# Fitting a helical minibinder to a MerR family regulator

How can a small helical protein cover a surface where hydrocarbon side chains lie next to charged groups and a stretch of polar backbone? This was the problem posed by a site on a MerR family DNA-binding transcriptional regulator from Tsukamurella. Burying nonpolar atoms is generally favorable, but polar atoms stripped of water need new partners.

Target sequence: MNADTSVIVKPELQMRDLCARTGATPRMIRHYEATGILAPDRGANGYRVFTEDDVRTVSDARCLIEAGLSAAETADLVGIVCGEAPATPEEVESALARIKDRRTVLDARIRELNAARRKLDELRDYVVDNR

The starting minibinder, 94 residues long: SSFKKLFESSDFPLIMLLAYMLARRNEKSDNPEQVKQVFSILLEALADAVKEHEEAYRAVESYLKSLRESSGSAKKNVKSFRSFLESLKEIASQ

This is the structural model for those sequences.
């Protein structure tokens, strides 16, 4: 018996297999899909199918979230840092650029929110002073 | 007090985590030039993240210099880099 059926680059895993391999719960996996960390395909029966790449993705995502990243930050980095091959200088530059870009966007949003808050304070002061 | 503040800097924990993850990916590399390039880029980012903390900054810059001068194998440099990250973490946690 010498069938060559073992060469599956990306074998299909079910939810229970992914959870067993990674220690994640189905709720965590569904959350990762909702936030863009995972994008599993659907099998012929309509159920989610996962790959070995998804196992690594879930493991890396848990590590990033435990370190304090949000799900959105995690989604940004997982797509860059996940891989089997040794990291390249280009991948490192991309990952660092993503961190910088994310912080720049957050800082700009914080400035906008502070400006909006200052505007409300000015309106309140005007209303009080000109009652 | 400065070491605690270092660990609380906005970018340092993220860059440290990235460094650990990418060191893991390079554990079996046989390309010493690529490994040195990858770690040099990370070390420059770490130096920038800790530039206000003299002790950590000096440690990063000193290690970066020694890495650039290294003629070691990829495997040796990966092991050395991981050990340095632990040292930096200790500096930050005092």
């Amino acid at each position: 018996m010498n069938a060559d059926t073992s060469v599956i680059v990306k074998p299909e895993l079910q939810m229970r297999d992914l959870c067993a391999r990674t220690g994640a719960t189905p709720r965590m996996i569904r959350h990762y899909e909702a936030t863009g960390i995972l994008a599993p395909d659907r099998g012929a029966n309509g159920y989610r199918v996962f790959t070995e790449d998804d196992v690594r993705t879930v493991s890396d995502a848990r590590c990033l979230i435990e370190a304090g990243l949000s799900a959105a930050e995690t989604a940004d980095l997982v797509g860059i840092v996940c891989g089997e091959a040794p990291a390249t200088p280009e991948e490192v530059e991309s990952a660092l650029a993503r961190i910088k870009d994310r912080r720049t966007v957050l800082d700009a949003r914080i400035r906008e929110l502070n400006a909006a808050r200052r505007k409300l304070d000015e309106l309140r002061d005007y209303v009080v002073d000109n009652r | 007090s400065s070491f605690k503040k270092l660990f609380e800097s906005s970018d340092f924990p993220l860059i440290m985590l990235l460094a650990y993850m990418l060191a893991r990916r390079n554990e079996k590399s046989d390309n010493p030039e690529q490994v040195k390039q990858v770690f040099s880029i990370l070390l420059e980012a770490l130096a920038d993240a800790v530039k206000e903390h003299e002790e950590a900054y000096r440690a990063v810059e000193s290690y970066l210099k020694s890495l650039r001068e290294s003629s070691g194998s990829a495997k040796k440099n990966v092991k050395s880099f991981r050990s340095f990250l632990e040292s930096l973490k200790e500096i930050a946690s005092q």

Every structure and change in binding described here came from a computational prediction, not from a measurement.

At the outset, the binder's first helix lay against target Cys63, Leu64, Val81, Leu96 and Ile99, with salt bridges to Asp60, Glu91 and Arg103. Its second helix covered target Pro89 and Val92, and both helices met the target loop from Gly83 to Thr88. Each round mutated the best design so far, called the template, and was judged against it.

## Round 1: L18G and L42F

Together, L18G and L42F made predicted affinity much lower. Binder Leu18, in the first helix, had rested on target Ala95 and Leu96, and binder Leu42, in the second, on target Val92. The variant could not be placed reliably. Glycine removes packing and destabilizes helices, while phenylalanine needs extra room, so either could have been responsible.

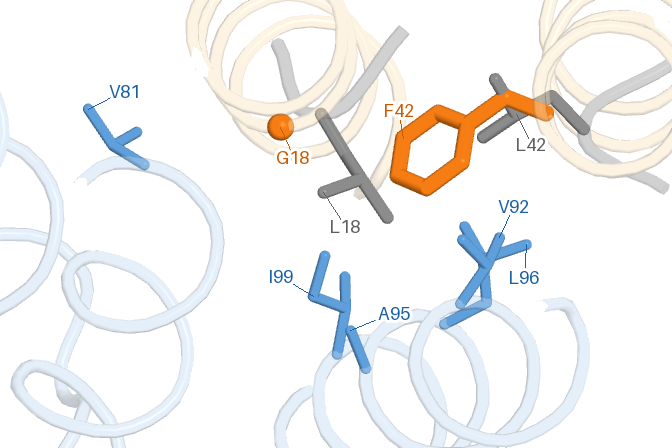
L18G and L42F near target Val92, Ala95 and Leu96, with old side chains gray, new ones orange and target residues blue. The close-ups each come from a single predicted structure, whose polar contacts are dashed; some don't hold up in repeat predictions, and the text doesn't count them.

## Round 2: S10Q and L17A

With S10Q and L17A, both in the first helix, predicted affinity was higher, and the variant became the template. Binder Gln10 lay against target Arg103, replacing a backbone hydrogen bond. Binder Ala17 only grazed target Cys63 and Leu64, where leucine had packed, but binder Met21 now reached Cys63. The smaller residue may have let the helix settle differently.

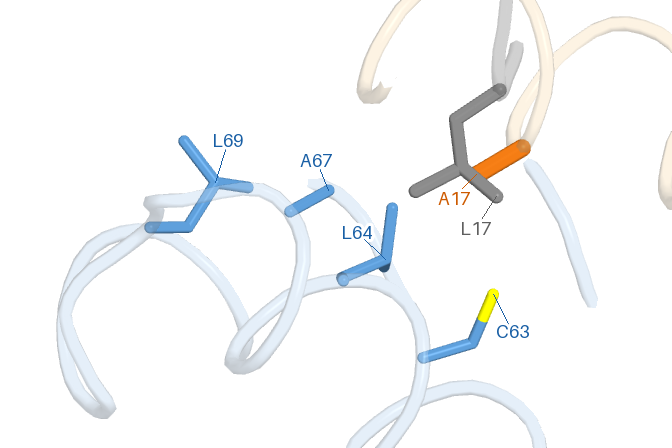
L17A beside target Cys63, Leu64, Ala67 and Leu69.

## Round 3: L18H, M21F and N26D

The combination L18H, M21F and N26D gave far lower predicted affinity and no dependable binding geometry. Histidine brought polarity to a position facing target Ala95 and Ile99, and phenylalanine put a rigid ring where methionine had fitted against target Leu64 and Val81. Aspartate lacked the amide of binder Asn26, which had hydrogen-bonded to the backbone of target Ala87. These effects could not be separated.

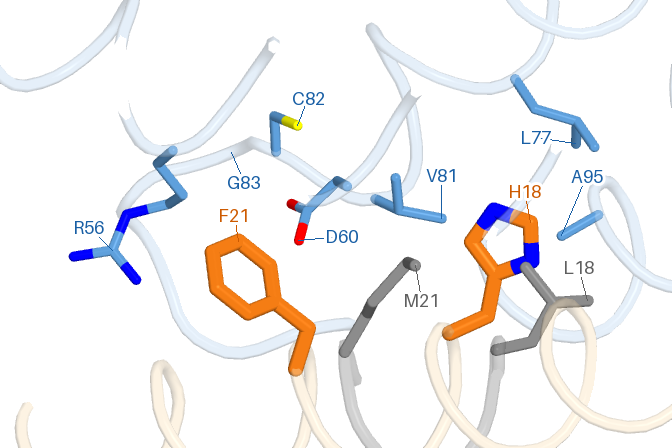
M21F and L18H laid onto the template's pose, near target Asp60, Val81 and Ala95.

## Round 4: A17L

Restoring leucine through A17L lowered predicted affinity. Binder Leu17 again packed against target Cys63 and Leu64, while binder Met21 lost both, suggesting that the two side chains competed for one patch. Because binder Gln10 was retained, this round isolated the advantage of alanine, which stayed in the template.

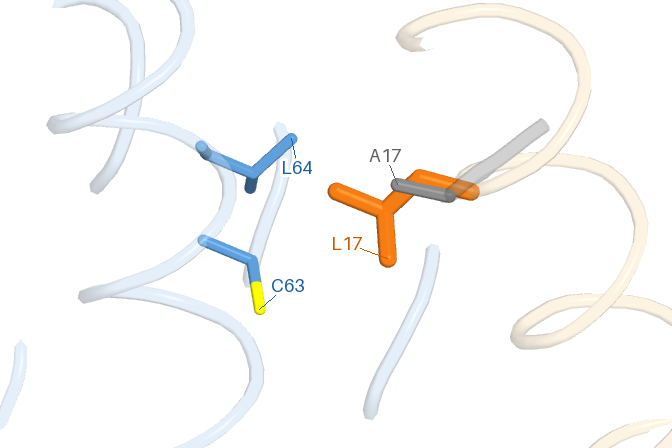
A17L next to target Cys63 and Leu64.

## Round 5: F7G, L14M and Q34H

For F7G, L14M and Q34H, predicted affinity was lower. Glycine erased the contacts of binder Phe7, in the loop before the first helix, with target Leu96 and Ile99. Binder Met14 lost leucine's contact with target Ala67, whereas binder His34 preserved glutamine's interactions with target Ala87 and Pro89. Reduced nonpolar burial was a plausible cause.

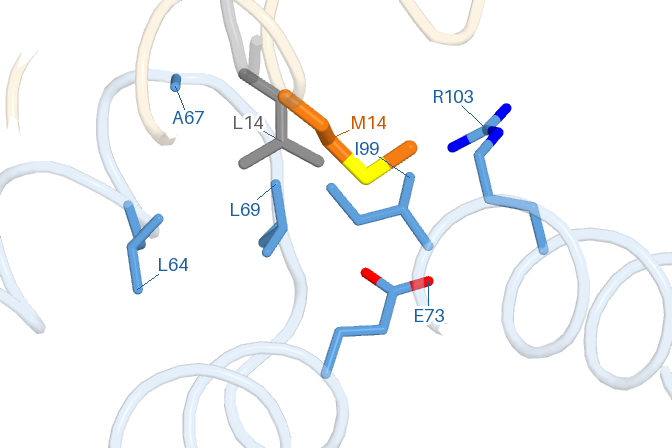
L14M among target Ala67, Leu69 and Ile99.

## Round 6: M21I

M21I alone raised predicted affinity and was carried forward. Binder Ile21 kept contact with target Asp60, Leu64 and Val81 but gave up Cys63. One turn along the helix, binder Arg25 gained a hydrogen bond to the backbone of target Val81. Branched and less flexible than methionine, isoleucine may have filled this space at a smaller entropic cost.

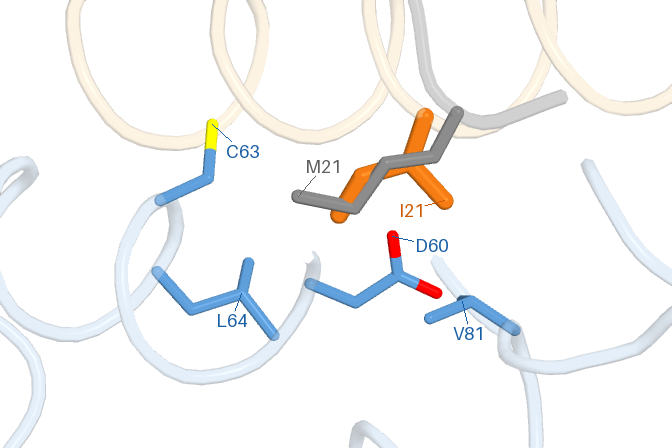
M21I with target Asp60, Cys63, Leu64 and Val81.

## Round 7: L14R, R25W and V38Q

After L14R, R25W and V38Q, predicted affinity fell steeply, and the binder shifted on the target. Binder Arg25 had bonded to the backbone of target Val81 and Ala85 and paired with Glu91; tryptophan instead lay against target Arg56 and bonded to Asp60. Binder Arg14 and Gln38 found backbone hydrogen bonds, but these may not have repaid placing polar groups on nonpolar surface.

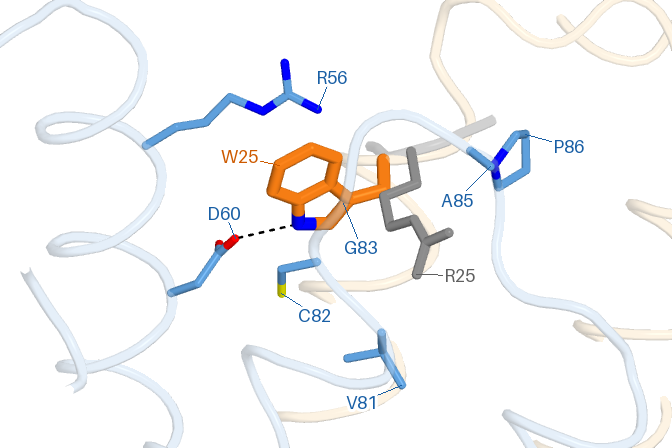
R25W near target Arg56, Asp60, Val81 and Ala85.

## Round 8: I15V and V38Y

Pairing I15V with V38Y left predicted affinity much lower and the binder's position uncertain. Valine shortened the binder side chain that had touched target Leu96. On the second helix, binder Val38 had nestled against target Thr88, Pro89 and Val92, a corner probably too tight for tyrosine.

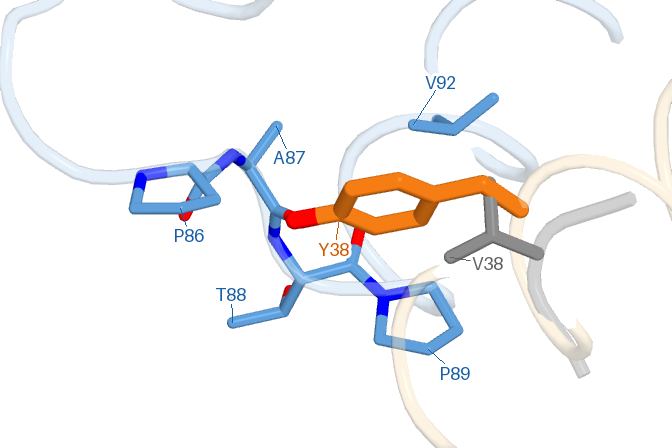
V38Y beside target Thr88, Pro89 and Val92.

## Round 9: L14M

On its own, L14M gave lower predicted affinity. Binder Met14 still touched target Leu69 and Ile99 but no longer Ala67. In this template, the forked end of leucine apparently covered the patch better than an unbranched chain.

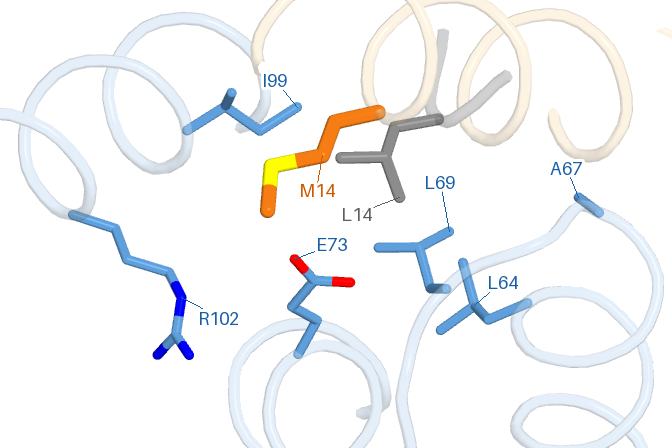
L14M near target Ala67, Leu69, Ile99 and Arg102.

## Round 10: L14M, I15H and L22Y

When L14M was joined by I15H and L22Y, predicted affinity was far lower. Binder Met14 again missed target Ala67, and binder His15 scarcely reached target Leu96. Binder Tyr22 hydrogen-bonded to the backbone of target Ala87 but lost leucine's packing against target Val81 and Val92. The new bond seemed poor compensation for thinner nonpolar contact along the first helix.

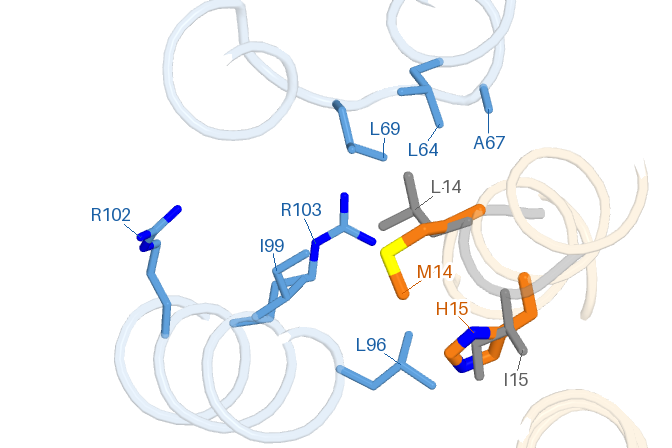
L14M and I15H with target Ala67, Leu69, Leu96 and Ile99.

## Round 11: I21K and V38A

I21K and V38A sharply lowered predicted affinity. Binder Lys21 formed a salt bridge with target Asp60 and bonded to the backbone of Val81 and Gly83. However, binder Ala38 retained only target Pro89, and binder Leu14 lost target Ala67 and Leu69. The polar gains were apparently outweighed by packing lost elsewhere.

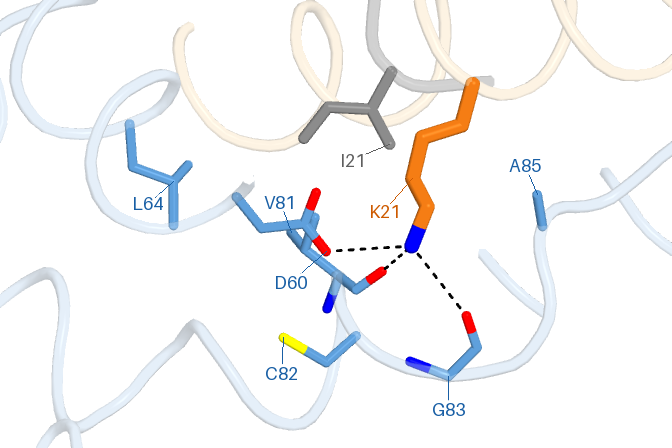
I21K among target Asp60, Val81, Gly83 and Ala85.

## Round 12: E8D, L14M and Q34R

E8D, L14M and Q34R produced higher predicted affinity, and all three entered the template. In the binder's loop, Glu8 had made no lasting contact, whereas Asp8 formed a salt bridge with target Arg103. Binder Met14 now reached target Ala67 and Arg102 as well as Leu69 and Ile99, and binder Leu6 met target Lys100. Binder Arg34 stayed on target Pro89 without glutamine's hydrogen bond to Ala87. Since L14M alone had been unfavorable, the gain presumably depended on its companions, perhaps through the new salt bridge.

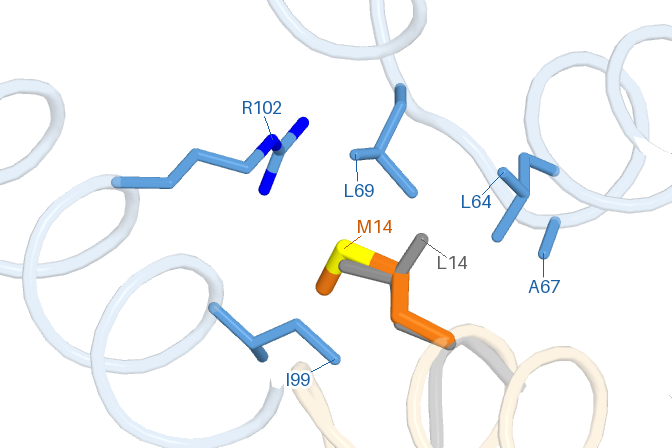
L14M surrounded by target Leu64, Ala67, Leu69, Ile99 and Arg102.

## Round 13: L6M, D11S and V38F

With L6M, D11S and V38F, predicted affinity dropped greatly, and no convincing complex emerged. Serine removed the charge with which binder Asp11 had engaged target Arg103, and phenylalanine may have crowded the corner at target Pro89 and Val92. The effect of methionine, at the binder position facing target Lys100, was unresolved.

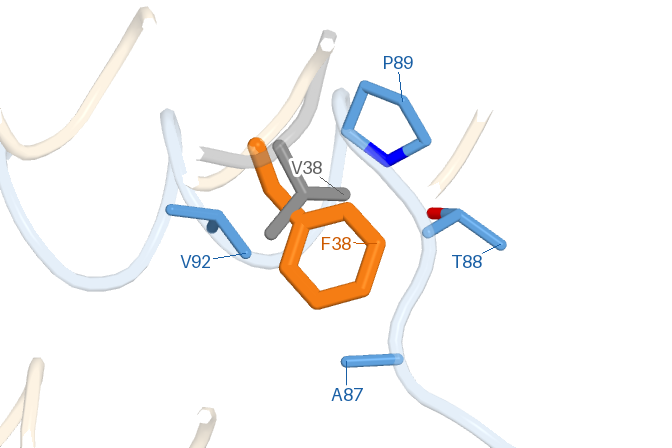
V38F near target Ala87, Thr88, Pro89 and Val92.

## Round 14: L18Y, I21Y and I41E

The variant carrying L18Y, I21Y and I41E had much lower predicted affinity and no well-defined placement. Bulky tyrosines replaced aliphatic binder residues that had fitted against target Leu96 and Val81, respectively. Binder Ile41 had touched target Glu93, so glutamate there risked charge repulsion. Any of the three could have disrupted the fit.

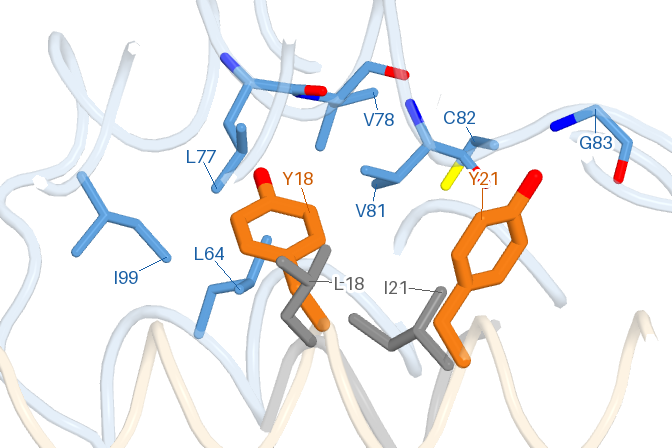
L18Y and I21Y laid onto the template's pose, near target Leu64, Val81 and Ile99.

## Round 15: D8E, A17T and R34Q

D8E, A17T and R34Q took predicted affinity far below the template's. Binder Glu8 touched target Arg103 without forming the salt bridge, and binder Thr17 merely brushed target Leu64, where alanine had by now packed against both Cys63 and Leu64. Binder Gln34 recovered its bond to the backbone of target Ala87, which evidently did not offset the other changes.

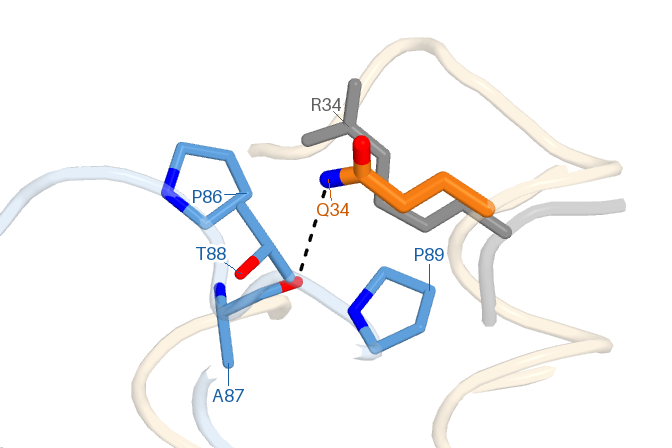
R34Q beside target Pro86, Ala87, Thr88 and Pro89.

## Round 16: P13V, I21F and R34M

Introducing P13V, I21F and R34M made predicted affinity much lower. Binder Val13 only skimmed target Ala67, on which proline had rested, while binder Met34 touched target Thr88 and Pro89. Binder Phe21 kept isoleucine's partners, but binder Ala17 lost target Cys63 and Leu64. The ring may have propped the helix away from that patch.

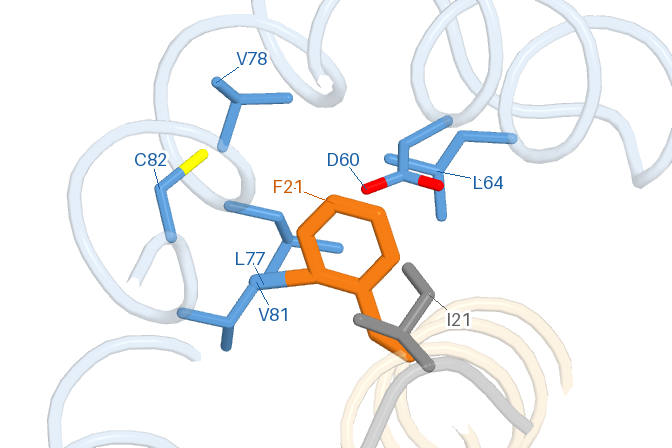
I21F with target Asp60, Leu64, Leu77 and Val81.

## Round 17: D11I and V38S

D11I with V38S brought a large fall in predicted affinity and displaced the binder. Binder Ile11 made no persistent contact, forfeiting the salt bridge to target Arg103. Binder Ser38 left target Pro89 and Val92 to bond with the backbone of Pro86, and binder Phe7 lost target Leu96 and Lys100. Anchors on both helices appeared to have loosened.

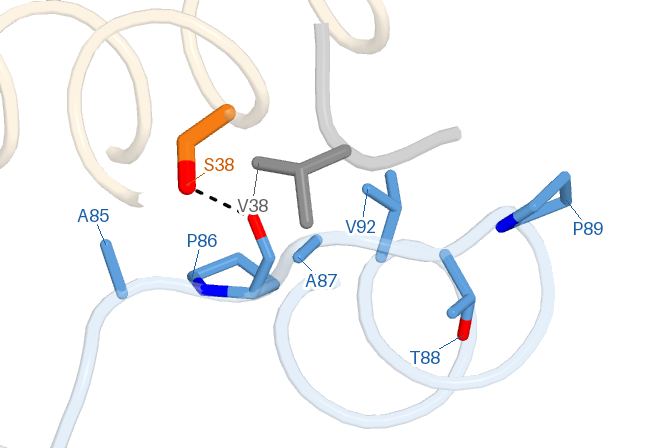
V38S near target Pro86, Pro89 and Val92.

## Round 18: I41V

I41V left predicted affinity essentially unchanged, and the template kept isoleucine. On the second helix, binder Val41 held on to target Val92 while losing Pro89 and Glu93, which suggested that those lost contacts contributed little.

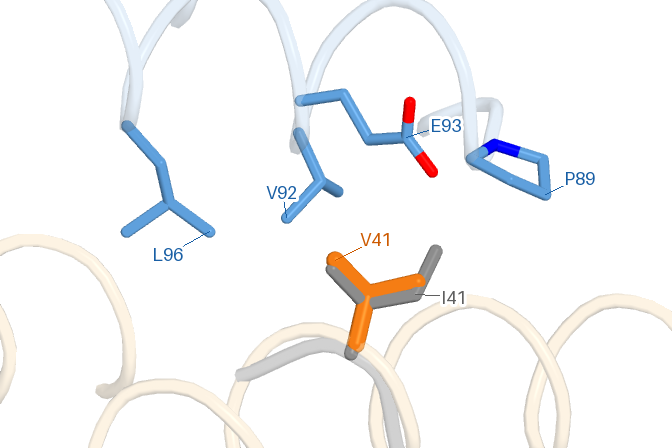
I41V beside target Pro89, Val92 and Glu93.

## Round 19: I15M

The single mutation I15M gave far lower predicted affinity. Binder Met15 touched target Leu96 as isoleucine had, so the local contact did not explain the result. Elsewhere, binder Pro13 and Met14 lost target Ala67, and binder Ala17 exchanged target Cys63 for Leu69, hinting at a change in how the helix was seated.

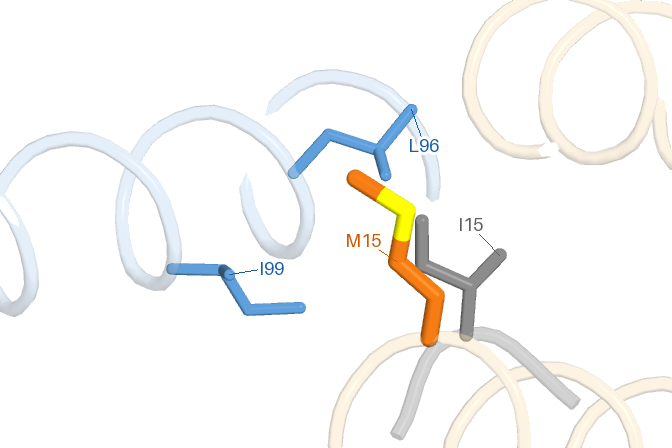
I15M next to target Leu96 and Ile99.

## The resulting design

The best design was the template established in round 12. It carried E8D, S10Q, L14M, L17A, M21I and Q34R, with a confidently modelled interface and much higher predicted affinity than the starting binder.

Final sequence: SSFKKLFDSQDFPMIMALAYILARRNEKSDNPERVKQVFSILLEALADAVKEHEEAYRAVESYLKSLRESSGSAKKNVKSFRSFLESLKEIASQ

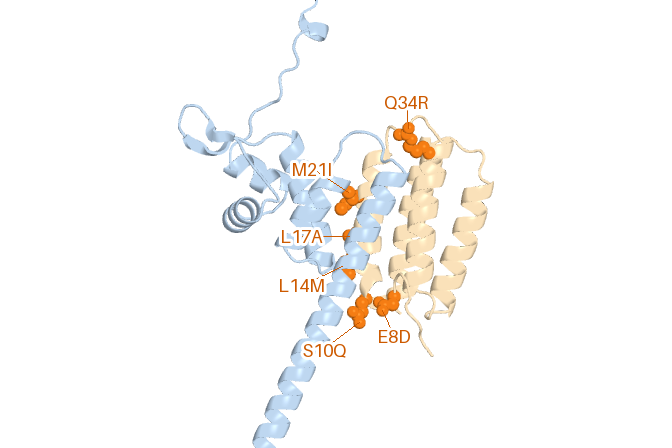
The whole final complex, with the target pale blue, the binder pale orange and side chains that differ from the start as orange spheres.

## What the target asked of a binder

The predictions favored an aliphatic face on the first helix, with binder Ile15, Leu18, Ile21 and Leu22 covering target Leu96, Ile99, Leu64, Val81 and Val92. Single mutations gave the clearest guidance: isoleucine over methionine at binder positions 15 and 21, and alanine over leucine at 17. At position 14, methionine was favored only together with binder Asp8 and Arg34. On the second helix, compact binder Val38 fitted the corner at target Pro89 and Val92, while binder position 41 accepted isoleucine or valine.

Around this core, the favored design supplied complementary charges. Binder Asp8 and Asp11 met target Arg103, binder Arg24 met target Asp60, and binder Arg25 engaged both target Glu91 and the neighboring backbone.

The predictions disfavored variants with aromatic or polar residues at binder positions 18, 21, 22 or 38, with smaller residues at 7, 18 or 38, or without the charges at 11 or 25. Those mutations always came with others, so their individual costs remained uncertain. Across these variants, new hydrogen bonds and salt bridges did not rescue predicted affinity when nonpolar packing was lost.